The target is the ribosomal processing cysteine protease Prp from a Clostridiales bacterium.

Target sequence: MTVIRMLGTREHYTGFEVSGHADAGEKGYDIVCAAISFLATTCANALESVANVKMSATQKDGYLKANAAQTNERTQTILRTFYQGAQDLSQTYPQHVRLIETSN

Starting nanobody, numbered sequentially along the chain: EVKLVESGGGLVQPGGSLRLSCAASGSISDFILIGWYRQTPGKQRDLVADILNDGRTKYGDSVKGRFTISRDNTKNTVYLQMNSLKPEDTAVYYCYGKYDEGSYYWGQGTQVTVSS

All structures and binding outcomes here are computational predictions, and none has been measured.

## Trial 1: D54L

D54L, in the binder's CDR2, was predicted to hurt. The aspartate had only grazed the target's S103. With leucine, the nanobody was modelled in a different pose, where L54 lay against the target's M55, Q59 and L64. An exposed hydrophobic side chain may have favored this other patch, but the starting design remained the reference.

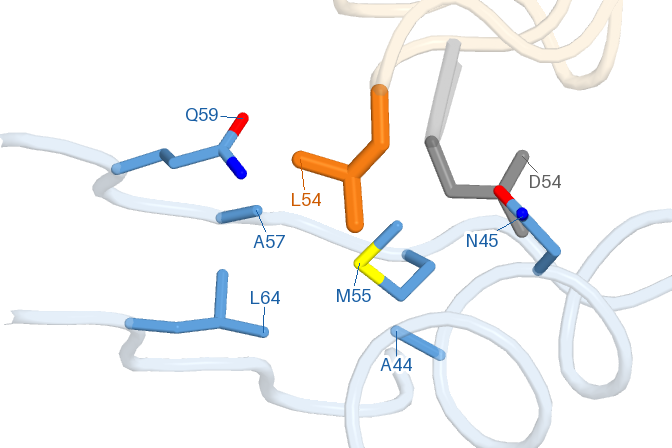
D54L, with the old binder laid onto the new pose, showing the old side chain in gray, the new one in orange and target residues including M55, Q59 and L64 in blue. Dashes in these pictures mark polar contacts in a single prediction; some don't hold up in repeat predictions, and the text doesn't count them.

## Trial 2: I32K

The predicted effect of I32K in CDR1 was strongly negative. Isoleucine had rested against the target's R5, and the lysine variant could not be placed reliably on the target. Putting a positive charge beside an arginine is a plausible cause.

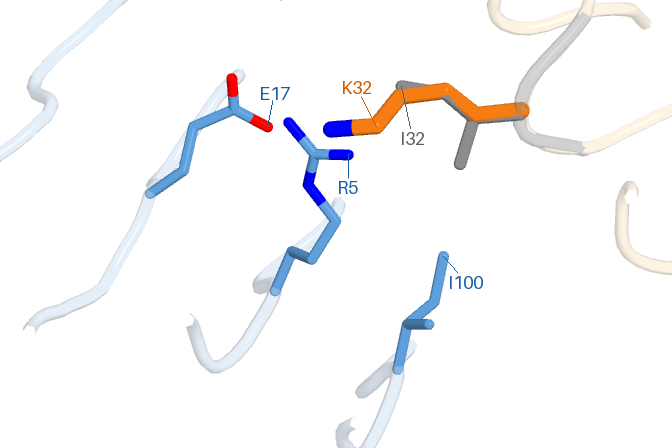
I32K laid onto the earlier pose, near the target's R5, E17 and I100.

## Trial 3: G102K

G102K in CDR3 was expected to hurt badly. The glycine had sat just within reach of the target's S19 and Y63, and with lysine no dependable binding mode emerged. The loop may need glycine's small size or its backbone flexibility here.

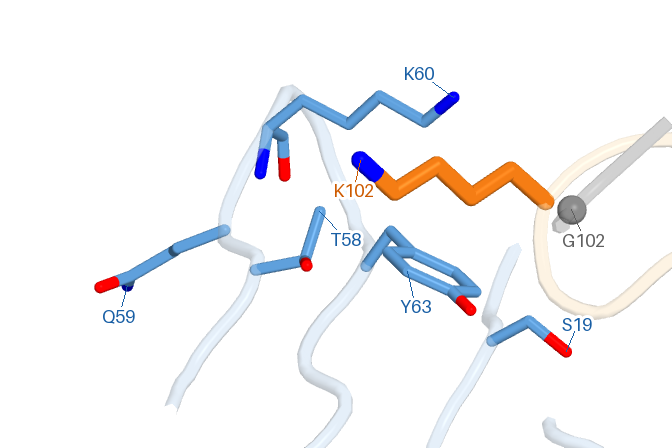
G102K laid onto the earlier pose, near the target's S19, K60 and Y63.

## Trial 4: D100E

D100E in CDR3 was predicted to be neutral. Both acids formed a salt bridge with the target's R5, and both sat near the like-charged target E17. Elsewhere, binder Q44 lost a hydrogen bond to target Q95. The extra methylene seemed to leave the local charge balance alone, and the mutation was not kept.

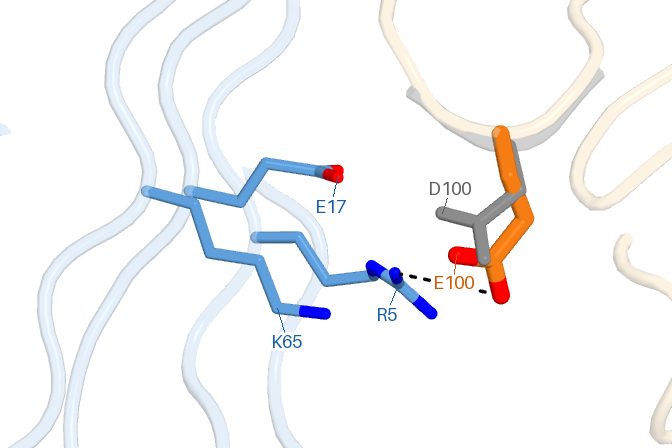
D100E beside the target's R5, E17 and K65.

## Trial 5: E101I

E101I, also in CDR3, was far inferior by the score. The binder's glutamate had paired with the target's K60 while leaning against Y63, and the isoleucine variant had no trustworthy pose. Isoleucine cannot form that salt bridge, which may have helped hold the loop in place.

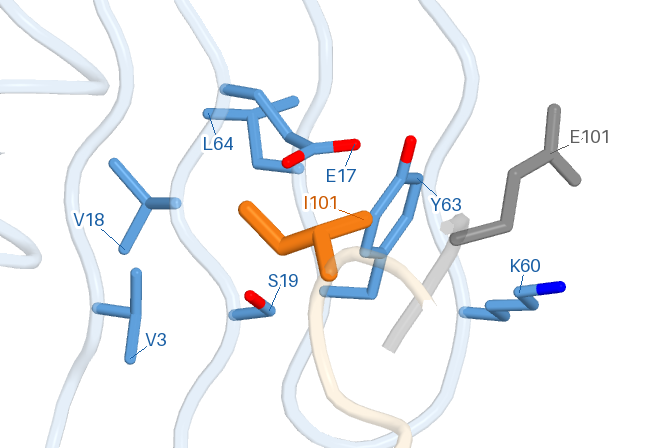
E101I laid onto the earlier pose, near the target's S19, K60 and Y63.

## Trial 6: Y96F

Y96F, at the base of CDR3, left the modelled interaction about as strong as before. Either ring contacted the target's M1, suggesting that the hydroxyl contributed little. A hydrogen bond to target Q95 passed from binder Q44 to D46. The reference kept its tyrosine.

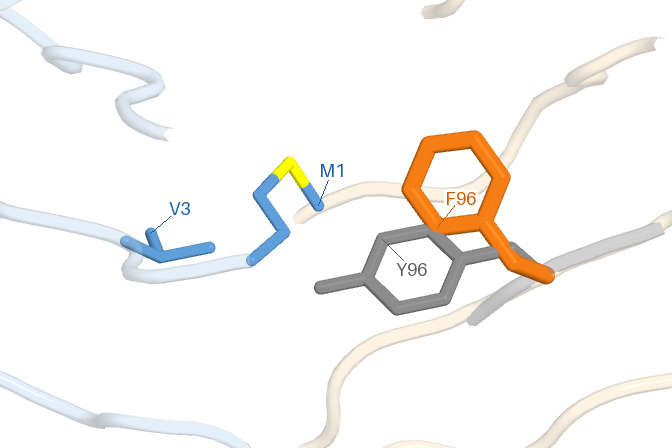
Y96F beside the target's M1 and V3.

## Trial 7: D54P

D54P was predicted to be highly deleterious. The aspartate's light touch on target S103 offered little to lose, yet the variant's placement was uncertain. Since leucine had also fared poorly, aspartate may matter for the shape of the CDR2 turn, which proline's rigid backbone could disturb further.

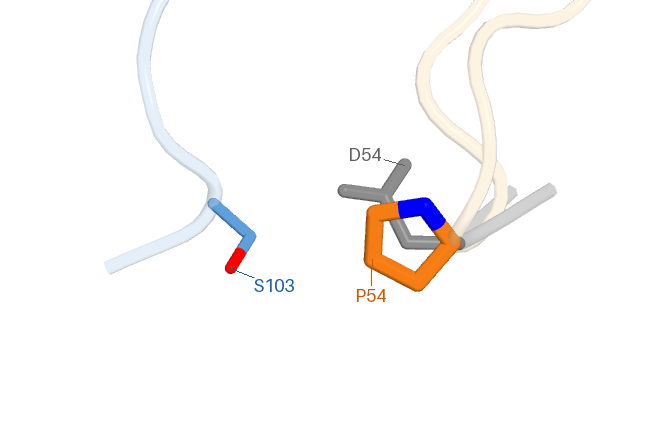
D54P laid onto the earlier pose, near the target's S103.

## Trial 8: K98L

K98L in CDR3 was expected to help, and it became the new reference. Lysine had lain across the target's V3 and S19, with a salt bridge to E17 and a hydrogen bond to S19. Leucine gave up both polar bonds but kept the contact with V3 and S19. A compact hydrophobic group probably suited this strand surface better, since covering a charge costs it favorable interactions with water.

Elsewhere, the backbone of binder L47 gained a hydrogen bond to target Q95, and binder D100 was no longer close to target E17. Binder Q44 lost its bond to Q95, and binder R56 lost one to the target's T102 backbone.

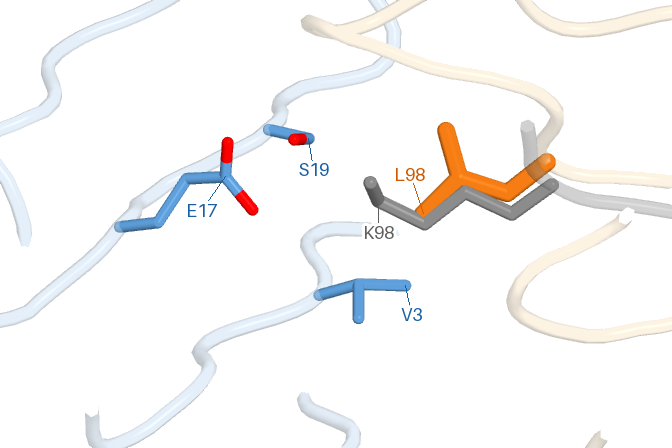
K98L beside the target's V3, E17 and S19.

## Trial 9: D50Y

With D50Y in CDR2, the modelled interaction got much weaker. Aspartate had nestled against the target's R98 in a salt bridge, whereas the tyrosine variant found no convincing pose. The mutation probably both crowded the site and removed an acid that offset the positive charges of target R98 and nearby binder K58.

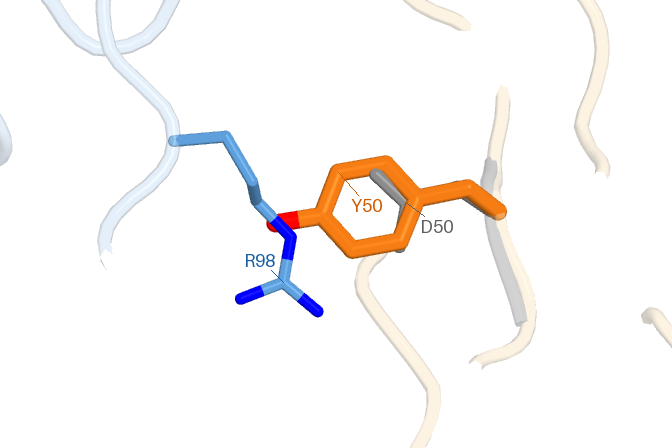
D50Y laid onto the earlier pose, near the target's R98.

## Trial 10: L98R

The binder mutation L98R had a large negative predicted effect. Leucine had covered the target's V3 and S19, and with arginine the complex could not be modelled with confidence. Charge alone seems an incomplete explanation, since the original lysine had been accommodated. The broader guanidinium group may have been too bulky.

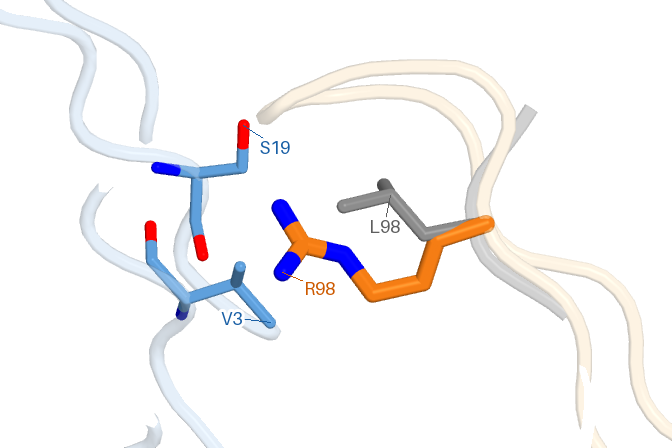
L98R laid onto the earlier pose, near the target's V3 and S19.

## Trial 11: L52M

L52M in CDR2 was far inferior to the reference by the score. Methionine touched the target's I100 just as leucine had, though the backbone hydrogen bond from binder L47 to target Q95 disappeared. The contacts do not readily explain so large a drop, but leucine's branched shape may fit better than a flexible, linear chain.

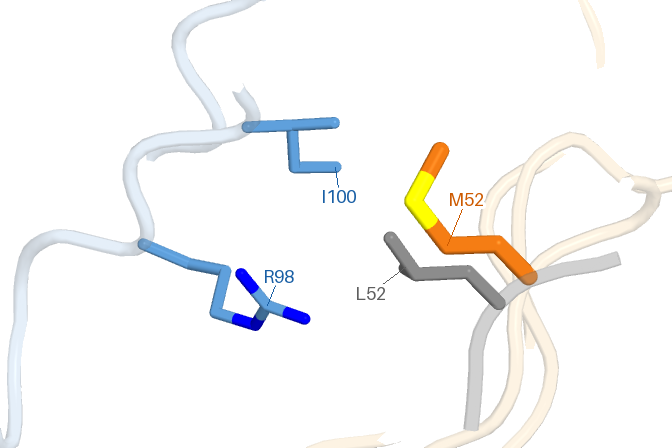
L52M beside the target's R98 and I100.

## Trial 12: R56S

R56S in CDR2 was expected to hurt substantially. Arginine had donated a hydrogen bond to the backbone of the target's E101, despite lying near the positively charged target R10. Serine made no consistent contact with the target. Any relief from repulsion was apparently outweighed by losing the reach to that backbone.

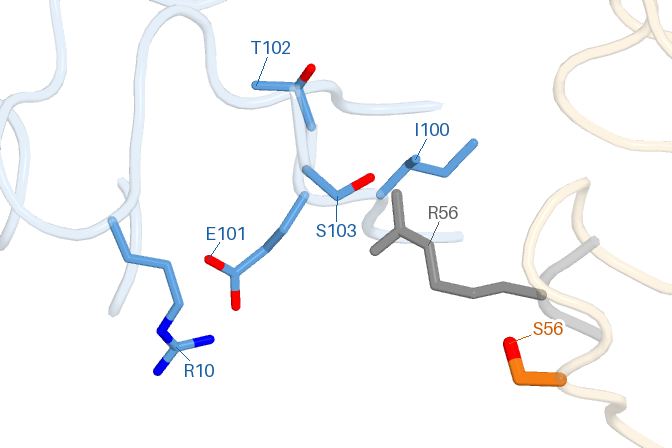
R56S near the target's R10, E101 and T102.

## Trial 13: R56K

R56K was predicted to be deleterious. Lysine preserved the charge but lost the bond to the target's E101 backbone and only brushed target R98. Binder L52 gained contact with R98, and binder K58 met target P94 and hydrogen-bonded to its backbone, while binder Y104 lost a bond to the target's S19 backbone. Positive charge alone did not seem to replace arginine's hydrogen-bonding geometry.

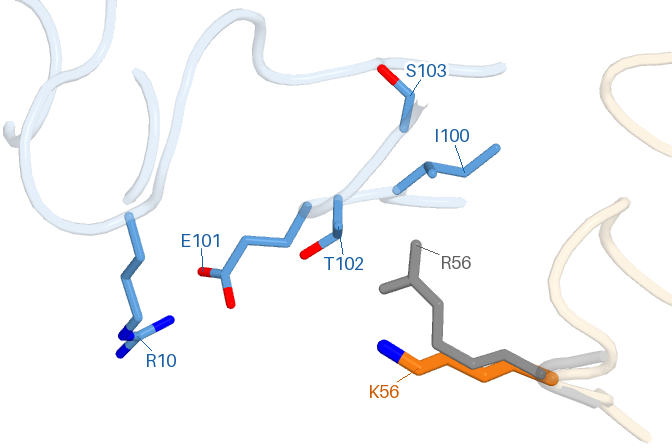
R56K near the target's R10, I100 and E101.

## Trial 14: Y104W

Y104W in CDR3 was predicted to be highly beneficial, and it joined K98L in the reference. Tyrosine had hydrogen-bonded to the backbone of the target's M1 and S19 and rested on S19 and G20. Tryptophan lost those bonds but spread across M1, V3, S19 and H21, spanning two strands. As at binder position 98, covering this surface appeared to be worth more than individual polar bonds.

The framework also engaged target Q95 more closely, with binder R45 bonding to its backbone and L47 settling against it. Binder D100 came near the like-charged target E17 again.

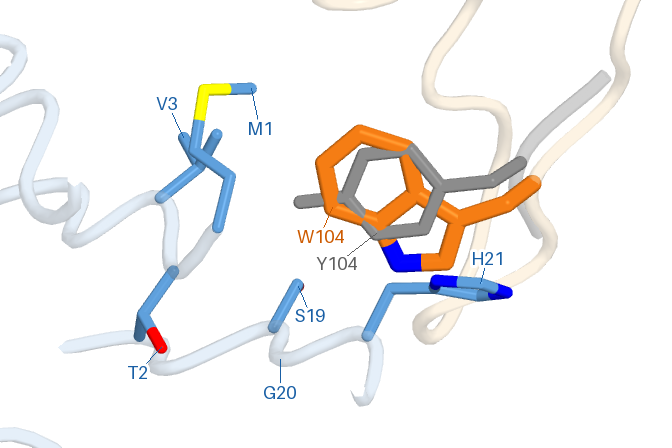
Y104W beside the target's M1, V3, S19 and H21.

## Trial 15: L52N

The modelled interaction became much weaker with L52N. Asparagine scarcely reached the target's I100, which binder L33 now contacted instead. Binder D46 also lost a hydrogen bond to target Q95, and binder R56 was no longer near target R10. Together with the methionine result, this suggests that the site needs both leucine's hydrophobicity and its shape.

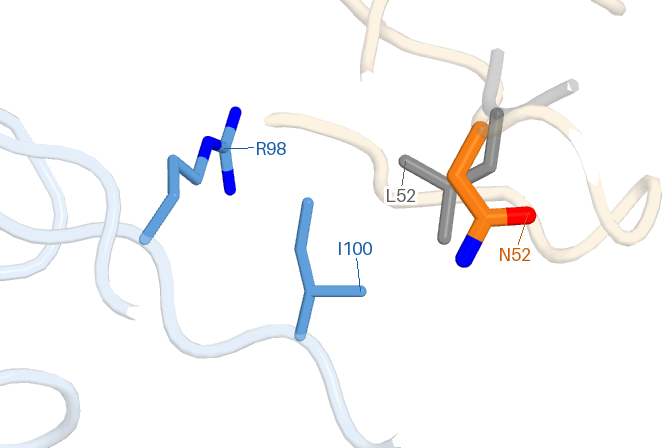
L52N beside the target's R98 and I100.

## Trial 16: L98F

The predicted effect of L98F in the binder was strongly negative. Phenylalanine retained the contacts with the target's V3 and S19, and binder W104 even gained a hydrogen bond to S19, so the contacts leave the decline unexplained. A rigid ring may have been too large for a spot shared with tryptophan, consistent with the poor result for bulky arginine.

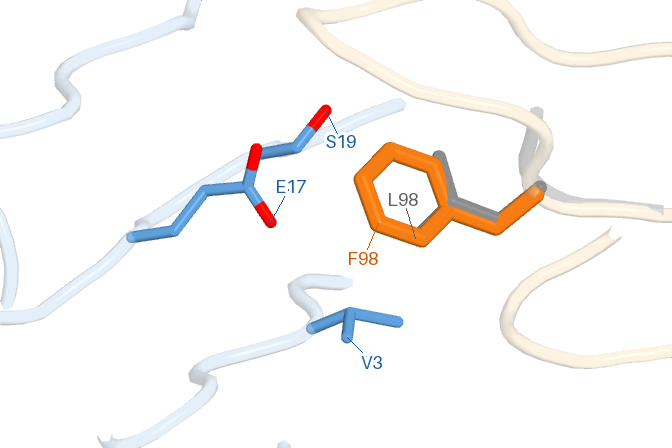
L98F beside the target's V3, E17 and S19.

## Trial 17: E101I

E101I, now tried in the binder carrying L98 and W104, was inferior by the score. Isoleucine kept the backbone hydrogen bond to the target's K60 and the contact with Y63, but lost the salt bridge to K60. New hydrogen bonds, from the binder's R45 backbone to target E26 and from W104 to the target's G20 backbone, did not compensate. The penalty was milder than in trial 5, perhaps because the rest of CDR3 was better anchored.

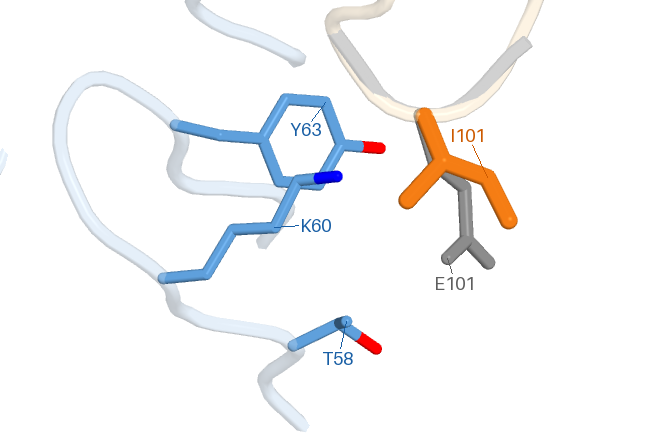
E101I beside the target's T58, K60 and Y63.

## Trial 18: R56Q

R56Q was expected to hurt. Glutamine can donate hydrogen bonds, but it is shorter than arginine and held no lasting contact with the target. Like serine and lysine, it lost the bond to the target's E101 backbone, making that bond a likely reason for the preference for arginine.

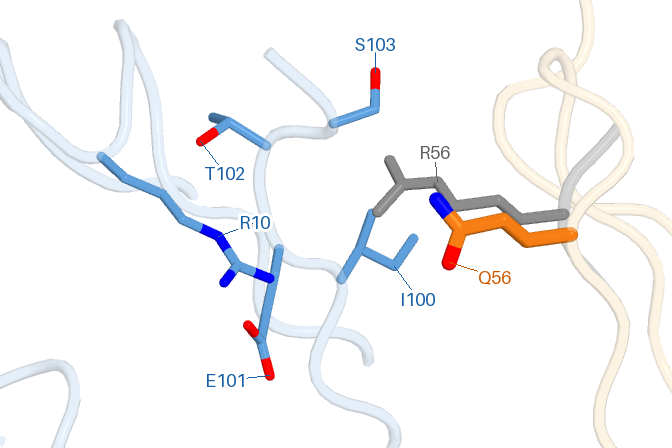
R56Q near the target's R10, E101 and T102.

## Trial 19: G102E

G102E was predicted to be very deleterious. Where glycine had only skimmed the target's S19 and Y63, glutamate contacted Y63 and formed a salt bridge with K60. Its neighbors rearranged, however. Binder E101 traded its backbone bond to target K60 for one to S19 and pressed against the like-charged target E17, as D100 moved away from it. Binder W104 also lost contact with S19. With both charges faring badly here, glycine probably preserves the loop's shape.

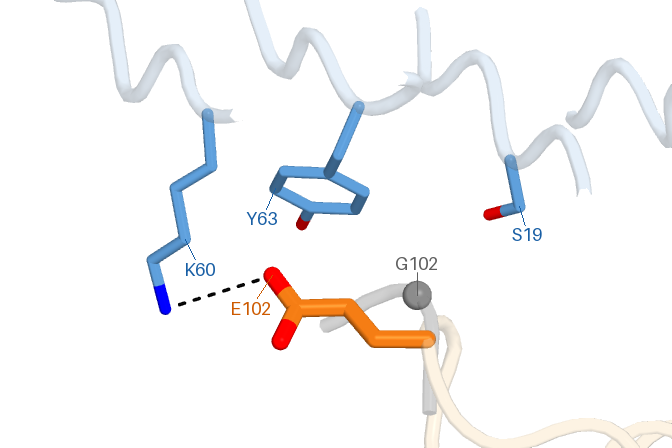
G102E beside the target's S19, K60 and Y63.

## The resulting design

The best design carried K98L and Y104W. It was far superior to the start by the score, and its interface was predicted with confidence.

Final sequence: EVKLVESGGGLVQPGGSLRLSCAASGSISDFILIGWYRQTPGKQRDLVADILNDGRTKYGDSVKGRFTISRDNTKNTVYLQMNSLKPEDTAVYYCYGLYDEGSWYWGQGTQVTVSS

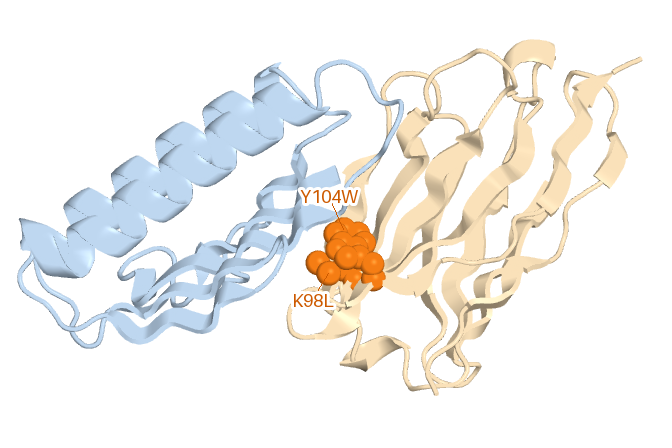
The whole final complex, with the target in pale blue, the binder in pale orange and the side chains that differ from the start as orange spheres.

## What this target wants

The predictions favor well-fitted nonpolar coverage of the target's strand surface at M1, V3, S19 and H21. In the binder, that means a broad tryptophan at 104, a medium-sized leucine at 98, and tyrosine or phenylalanine at 96. Leucine at 52 is preferred against target I100, and isoleucine at 32 against target R5.

Around that patch, the models favor binder acids at 50 and 101, paired with target R98 and K60, and an arginine at 56 that reaches the target's E101 backbone. Either acid was tolerated at binder position 100. Framework residues 44 to 47 add contacts with the target loops around D23, E26 and Q95, though they were never mutated.

The predictions argue against bulkier residues at binder position 98, a positive charge at 32, and replacing the binder's G102 or D54, even though those two hardly touch the target. An extra salt bridge or hydrogen bond is unlikely to raise predicted affinity if it disturbs the fit of the loop around it.